Q: The site on this DUF3263 domain-containing protein from Rhodococcus sp. 4CII mixes greasy and charged side chains across helices and loops. A nanobody must cover the former without stranding the latter away from water. What are the sequences?

A: The target is MDMSRVDGFDSSMLEFARRWLPFGGPRAGDILVEFGMTVTQYELRLLALIDSTDSRTMPEADRAKLRAQLVERDSNRRPHLAQP

The starting nanobody is QVQLVESGGGVVQPGRSLRLSCAASGSGVYIYAMGWYRQAPGKQRELVASIRSLGGSTNYADSVKGRFTISRDNSKNTMYLQMNSLKPEDTAVYYCYALVIVLLGPRDLELADYWGQGTQVTVSS

Predicted complex (target, then binder):
Amino acid sequence: MDMSRVDGFDSSMLEFARRWLPFGGPRAGDILVEFGMTVTQYELRLLALIDSTDSRTMPEADRAKLRAQLVERDSNRRPHLAQP
Amino acid sequence: QVQLVESGGGVVQPGRSLRLSCAASGSGVYIYAMGWYRQAPGKQRELVASIRSLGGSTNYADSVKGRFTISRDNSKNTMYLQMNSLKPEDTAVYYCYALVIVLLGPRDLELADYWGQGTQVTVSS
Repeated sequence: MDMSRVDGFDSSMLEFARRWLPFGGPRAGDILVEFGMTVTQYELRLLALIDSTDSRTMPEADRAKLRAQLVERDSNRRPHLAQP
Repeated sequence: QVQLVESGGGVVQPGRSLRLSCAASGSGVYIYAMGWYRQAPGKQRELVASIRSLGGSTNYADSVKGRFTISRDNSKNTMYLQMNSLKPEDTAVYYCYALVIVLLGPRDLELADYWGQGTQVTVSS
């Protein structure tokens, strides 16, 4: 397994997210062009990364702002919970 | 893999309280949401309460609003259900549930669900 490729991809996502912070986050088209991902895939992956070791290079103020943006966007999504 | 361990169930009199705990363990675990479901004899399993990891938003079944409180300690991946003013109709097996983000590679992930084995809550009338 190439763990350096996984780290590089995640680092690229975090840097992209940081770049878009002043603009309220990237639009769906920007995400698709840059990563080939849907908004949902992008946001769920960022959620998993925001408190990981991959986020250590991000200043704490930027991490807090990114977390706040992710919270707001997640609150606008329909919940996915298991149905009995 | 994720393991969910429930505790805190038991037999109590009506009007009393119980606190359920659910600890999630596993390497590389990114929990998106957790919740409590319950199943009474002869009934379908129903959602009791849920909590999202991000922002901590909660949801409750109408039958428990104002009496039950779900909370989560993100630093320990542990969820709690404080059950106050218990009624005989709350008698059920309570199951911990977690929805987990699994990273499968670049540009690839899935949401996976996990269930605890259940803990019995009995409110004797």

Numbering runs sequentially along each chain, without an antibody scheme, and every substitution is in the binder. All structures and outcomes here are computed, not measured.

Q: If the binder carries Y30K in CDR1, does predicted binding get stronger? Tyr30's contacts are unknown, since the starting design has no reliable placement.

A: No, it is predicted to weaken. The variant is also unplaced, so contacts offer no explanation.

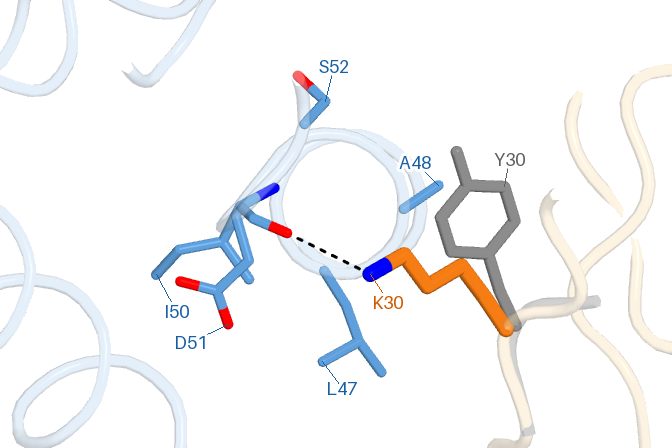
Y30K near target Leu47, Ala48 and Asp51, with the old side chain gray, the new one orange and target residues blue. Only one of the repeated predictions is pictured each time, with dashes for its possible hydrogen bonds; a bond that most other predictions lack is treated as absent in the text.

Q: Tell me whether A33L, also in CDR1 and without known contacts, improves predicted affinity.

A: Yes, predicted affinity improves greatly, making this the running best. The binder now docks convincingly, with Leu33 against target Pro79 and Leu81. The larger hydrophobic side chain probably gives it a foothold on that stretch.

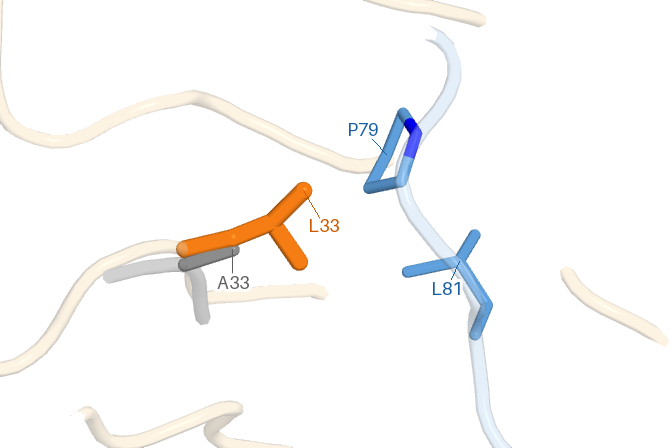
A33L with target Pro79 and Leu81.

Q: In CDR2, Arg52 forms a salt bridge with target Asp74, touches Pro79 and hydrogen-bonds to the backbone of Asp74 and Arg77. Estimate whether R52N improves, impairs or maintains binding.

A: It likely impairs it. Asn52 keeps only a hydrogen bond to Asp74, and binder Tyr97 loses its bond to target Ala82. Arginine's charge and reach both seem to matter.

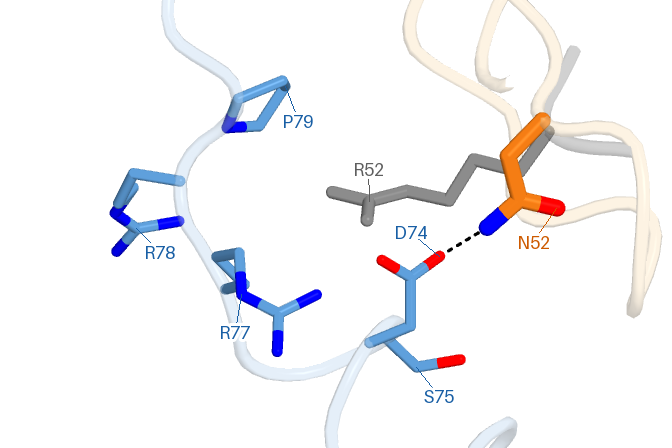
R52N with target Asp74, Arg77 and Pro79.

Q: Do G28D and L54M strengthen predicted binding? Gly28 has no lasting contact, while CDR2's Leu54 rests on target Leu47, Arg67 and Val71.

A: Yes, they are predicted to strengthen it, and both join the running best. Asp28 remains out of contact, while Met54 adds target Ile50. Flexible methionine may fit this patch better, though neither substitution is tested alone.

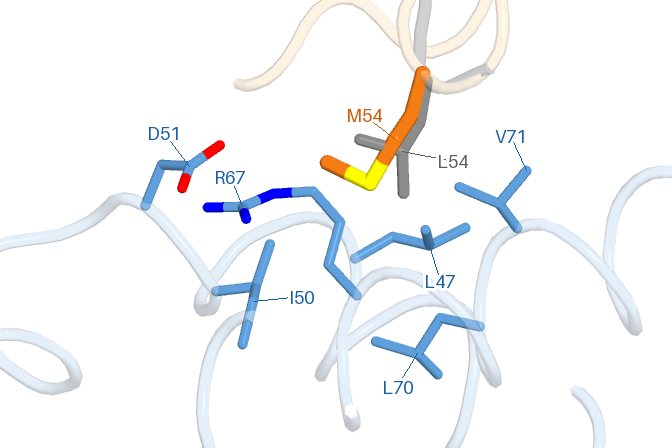
L54M with target Leu47, Ile50, Arg67 and Val71.

Q: If the binder carries Y30K and L99K, does predicted binding get stronger? Tyr30 now lies on target Leu47 and Ala48, and CDR3's Leu99 grazes target His80 and Leu81.

A: Yes, it is predicted to get stronger, and both are carried forward. Lys30 keeps only Ala48. Lys99 lies along Leu81 and hydrogen-bonds to target Gln83's backbone, plausibly using both its carbon chain and its amine. Nearby contacts rearrange, with binder Leu33 moving to target Ala82 and binder Tyr37 to target Pro84. Y30K fared poorly in the starting design, but its share here is unknown.

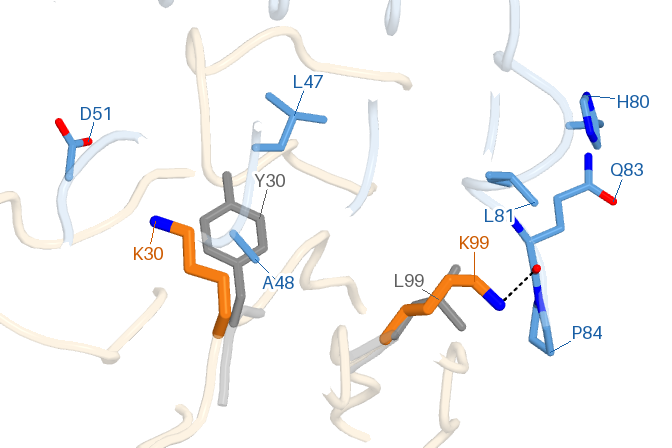
Y30K and L99K with target Ala48, Leu81 and Gln83.

Q: CDR3's Pro106 sits against target Val6 and Phe9. Tell me whether P106Y improves predicted affinity.

A: No, predicted affinity drops. Tyr106 touches Phe9 but loses Val6. Proline's compact ring may fit better while stiffening the loop.

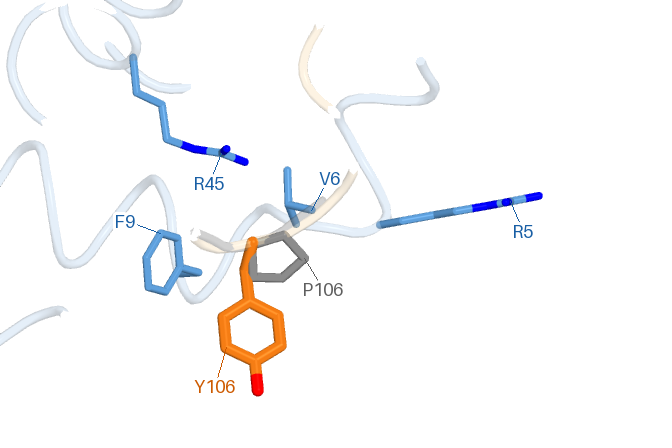
P106Y with target Val6 and Phe9.

Q: Estimate the effect of Y32P with P106L. Besides Pro106's contacts, this involves Tyr32, which touches target Leu44 and Leu81 and hydrogen-bonds to target Asp74.

A: They likely impair binding severely, and no dependable docking remains. Proline lacks tyrosine's broad ring and hydroxyl, and both substitutions could distort their loops.

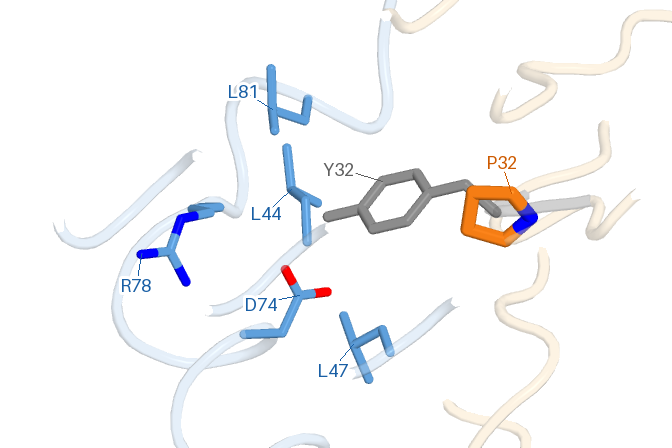
Y32P, overlaid on the earlier pose, with target Leu44, Asp74 and Leu81.

Q: Do G55P and I101F strengthen predicted binding? CDR2's Gly55 skims target Val71, and CDR3's Ile101 contacts target Leu44 and Ala48.

A: No, predicted binding gets much weaker. Pro55 presses on Val71 and Phe101 keeps isoleucine's partners, but the binder shifts, trading contacts around target Leu81 to Pro84. Added rigidity or bulk may force that move.

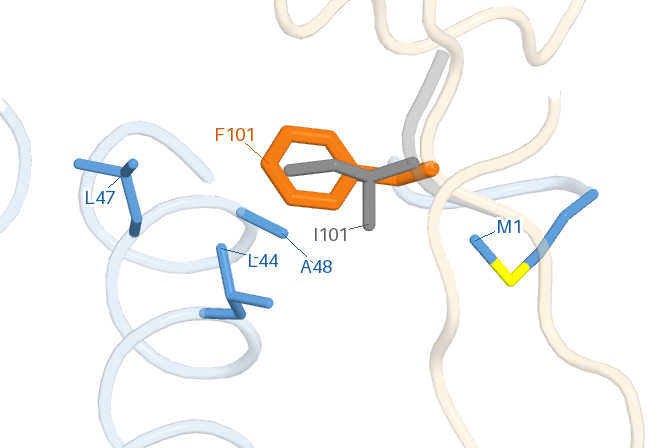
I101F with target Leu44 and Ala48.

Q: Tyr97 rests on target Pro84. Arg107 touches target Phe9 and Met37 and hydrogen-bonds to target Phe35's backbone. With Y97W and R107H in CDR3, does predicted binding get stronger?

A: No, it is predicted to weaken. Trp97 spreads over target Ala82 to Pro84, while His107 keeps the hydrogen bond but swaps Met37 for Phe35 packing. These contacts do not clearly explain the decline.

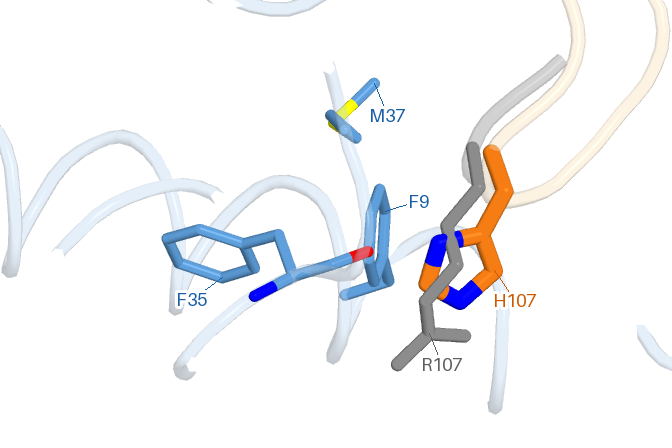
R107H with target Phe9, Phe35 and Met37.

Q: Tell me whether M54K improves predicted affinity. Met54 currently covers target Leu47, Arg67 and Val71.

A: No, predicted affinity drops sharply, and the binder's placement becomes uncertain. Lysine probably brings positive charge into a greasy patch beside an arginine.

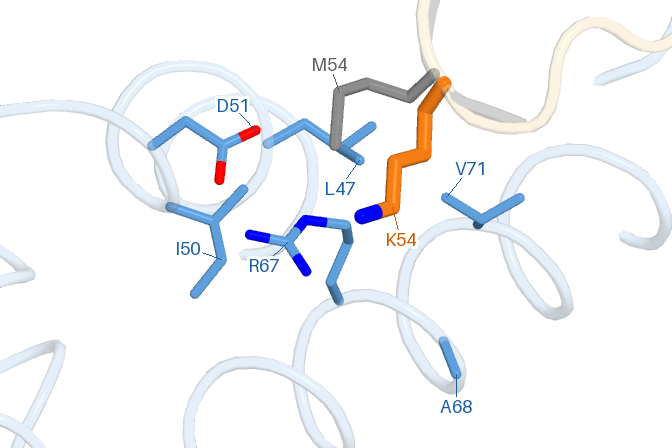
M54K, overlaid on the earlier pose, with target Leu47, Arg67 and Val71.

Q: Estimate the effect of S50N with L103F. CDR2's Ser50 has no persistent partner, and CDR3's Leu103 lies against target Arg45 and Ala48.

A: They likely impair binding greatly. Asn50 brushes target Ala82 and Phe103 keeps leucine's partners, but binder Met54, Ile101 and Pro106 each lose a contact. Extra bulk may unseat the loops.

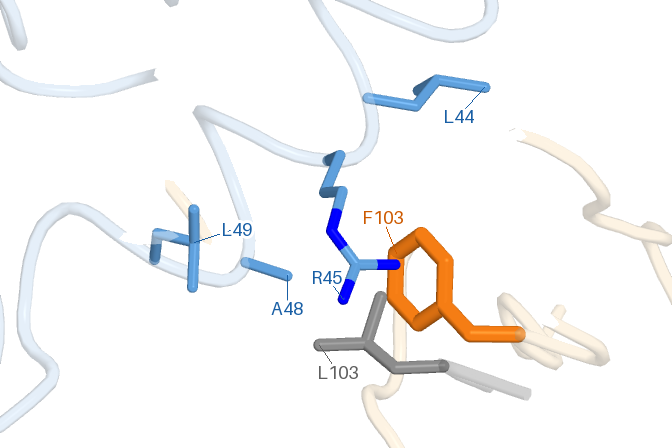
L103F with target Arg45 and Ala48.

Q: Do K30T and L33E strengthen predicted binding? Lys30 touches target Ala48, and Leu33 target Ala82.

A: No, predicted binding gets far weaker. Thr30 retains Ala48, but Glu33 only grazes target Pro79 and His80, and binder Tyr97, Lys99 and Leu111 lose contacts. A carboxylate in leucine's place is the likelier cause, though it is not isolated.

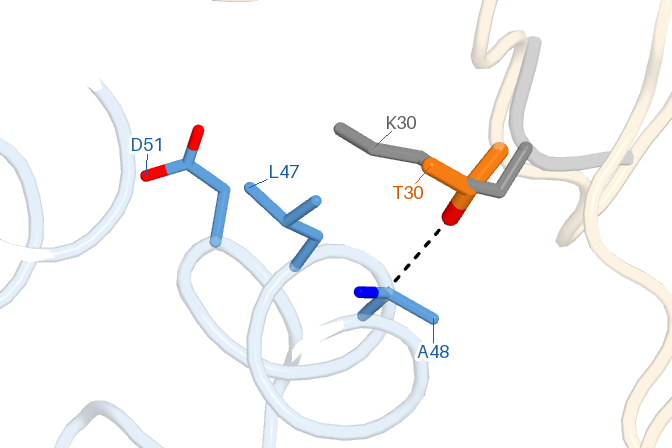
K30T with target Leu47, Ala48 and Asp51.

Q: If the binder carries M54N and L103D, does predicted binding get stronger? These replace the residues covering target Leu47, Arg67 and Val71, and target Arg45 and Ala48, respectively.

A: No, it is predicted to weaken drastically, with no credible docking. Both short polar side chains presumably sacrifice hydrophobic cover, which the nearby Arg45 charge does not appear to offset.

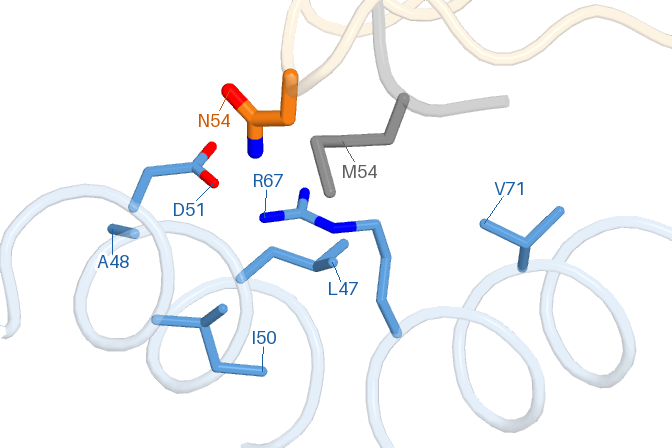
M54N with target Leu47, Arg67 and Val71.

Q: Tell me whether L33A with R107Y improves predicted affinity. Leu33 meets target Ala82, and Arg107 engages target Phe9, Phe35 and Met37.

A: No, predicted affinity falls steeply. Ala33 still touches Ala82. Tyr107 lies against both phenylalanines but loses Met37 and the backbone hydrogen bond, and binder Asp113 leaves target Pro84. Reversing the earlier gain at position 33 may also contribute.

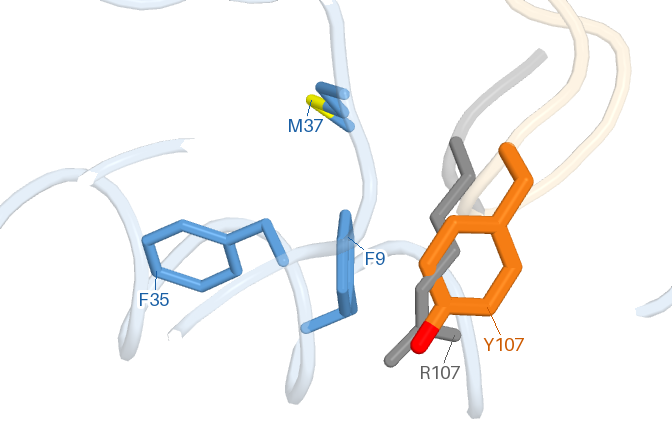
R107Y with target Phe9, Phe35 and Met37.

Q: Estimate the effect of L104D with L109H in CDR3. Leu104 hardly reaches target Met1, while Leu109 sits on target Leu44 and Arg45.

A: They likely impair binding severely, leaving no trustworthy placement. Losing Leu109's hydrophobic contact is a plausible cause, but Asp104 could share the blame.

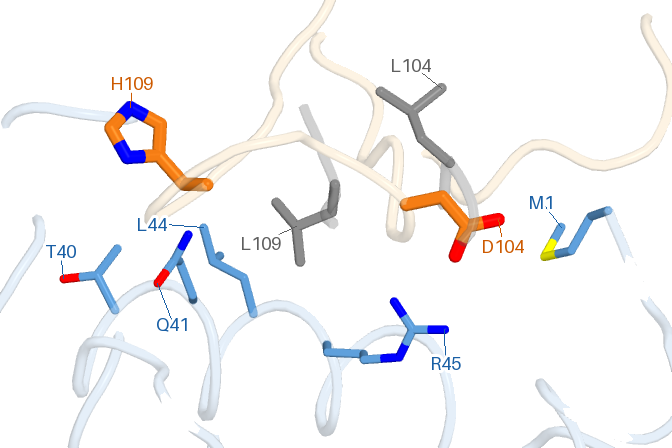
L104D and L109H, overlaid on the earlier pose, with target Met1, Leu44 and Arg45.

Q: Do Y97G and L104W strengthen predicted binding? Tyr97 contacts target Pro84, and Leu104 only brushes target Met1.

A: No, predicted binding gets much weaker. Gly97 just grazes target Leu81, Trp104 finds no steady partner, and binder Tyr32, Leu33 and Tyr37 lose contacts. Removing the ring probably deprives the target's tail of support.

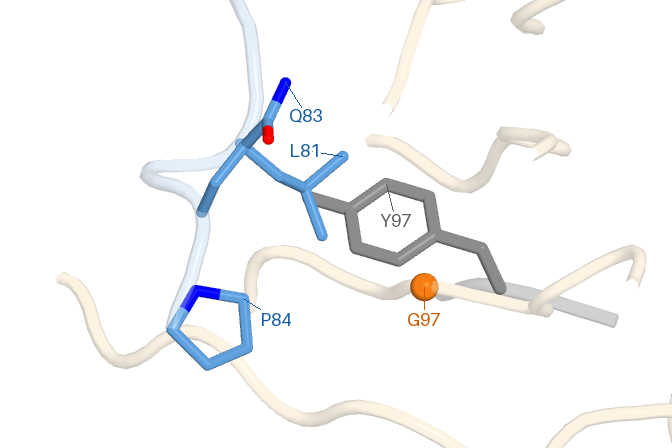
Y97G with target Leu81, Gln83 and Pro84.

Q: CDR3's Leu111 bridges target Leu44 and Leu81. With L111M, does predicted binding get stronger?

A: No, it is predicted to weaken greatly. Met111 loses Leu81 and scarcely meets Leu44, and binder Asp113 slips off target Pro84. Leucine's branched shape seems to matter beyond its hydrophobicity.

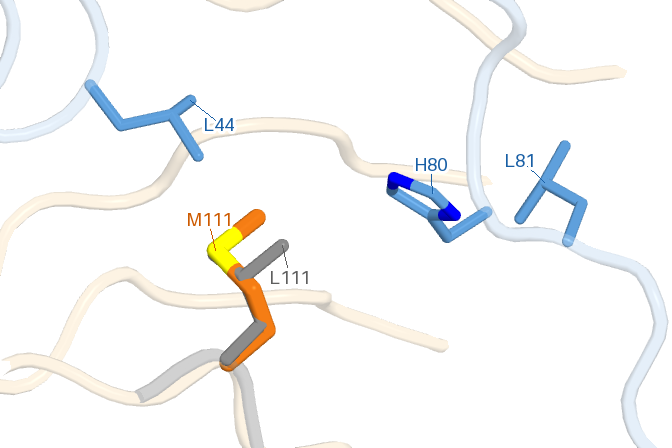
L111M with target Leu44 and Leu81.

Q: Tell me whether R107Y with D113E improves predicted affinity. Arg107 engages target Phe9, Phe35 and Met37, and CDR3's Asp113 touches target Pro84.

A: No, predicted affinity drops heavily. Tyr107 again lacks the hydrogen bond and Met37 contact, Glu113 has no stable partner, and binder Pro106, Leu111 and Trp115 lose contacts. Either substitution might disturb the loop's fit.

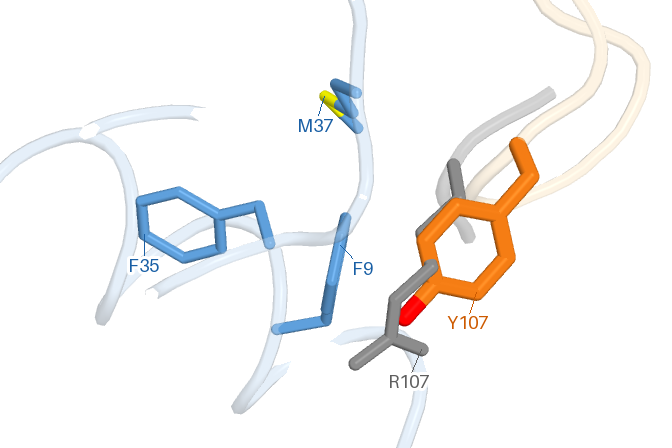
R107Y with target Phe9, Phe35 and Met37.

Q: Which design is best overall?

A: The one from trial 5, carrying G28D, Y30K, A33L, L54M and L99K. It docks with confidence and is predicted to bind far better than the start.

Its sequence is QVQLVESGGGVVQPGRSLRLSCAASGSDVKIYLMGWYRQAPGKQRELVASIRSMGGSTNYADSVKGRFTISRDNSKNTMYLQMNSLKPEDTAVYYCYAKVIVLLGPRDLELADYWGQGTQVTVSS

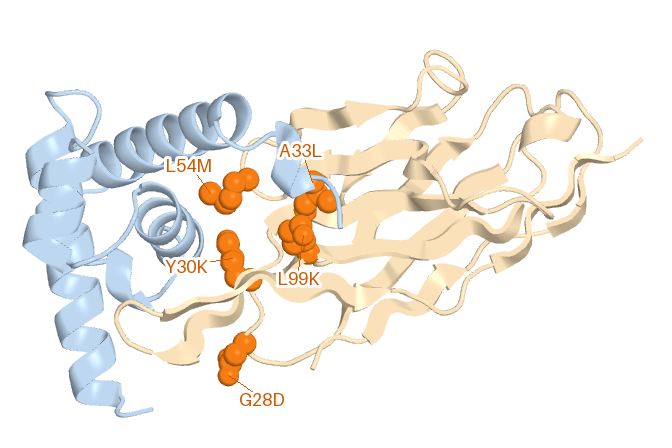
The final complex, with the target pale blue, the binder pale orange and substituted side chains as orange spheres.

Q: What does this target want from a binder?

A: The predictions favor well-fitted hydrophobic side chains: Leu33 by target Ala82, Met54 over target Leu47 and Val71, Pro106 on target Val6 and Phe9, and Leu111 between target Leu44 and Leu81. They also favor Arg52 paired with target Asp74.

Substitutions made only in pairs give less certain support to binder Ile101, Leu103 and Leu109 along the helix spanning target Leu44 to Ala48, where the CDR3 backbone also hydrogen-bonds to target Arg45. The same holds for Tyr32 at target Asp74, Tyr97 at target Pro84, and long basic side chains at 99 and 107 that bond to target backbone.

The predictions disfavor charged or polar replacements at the hydrophobic contacts, shortening Arg52, and larger rings where a compact side chain already fits.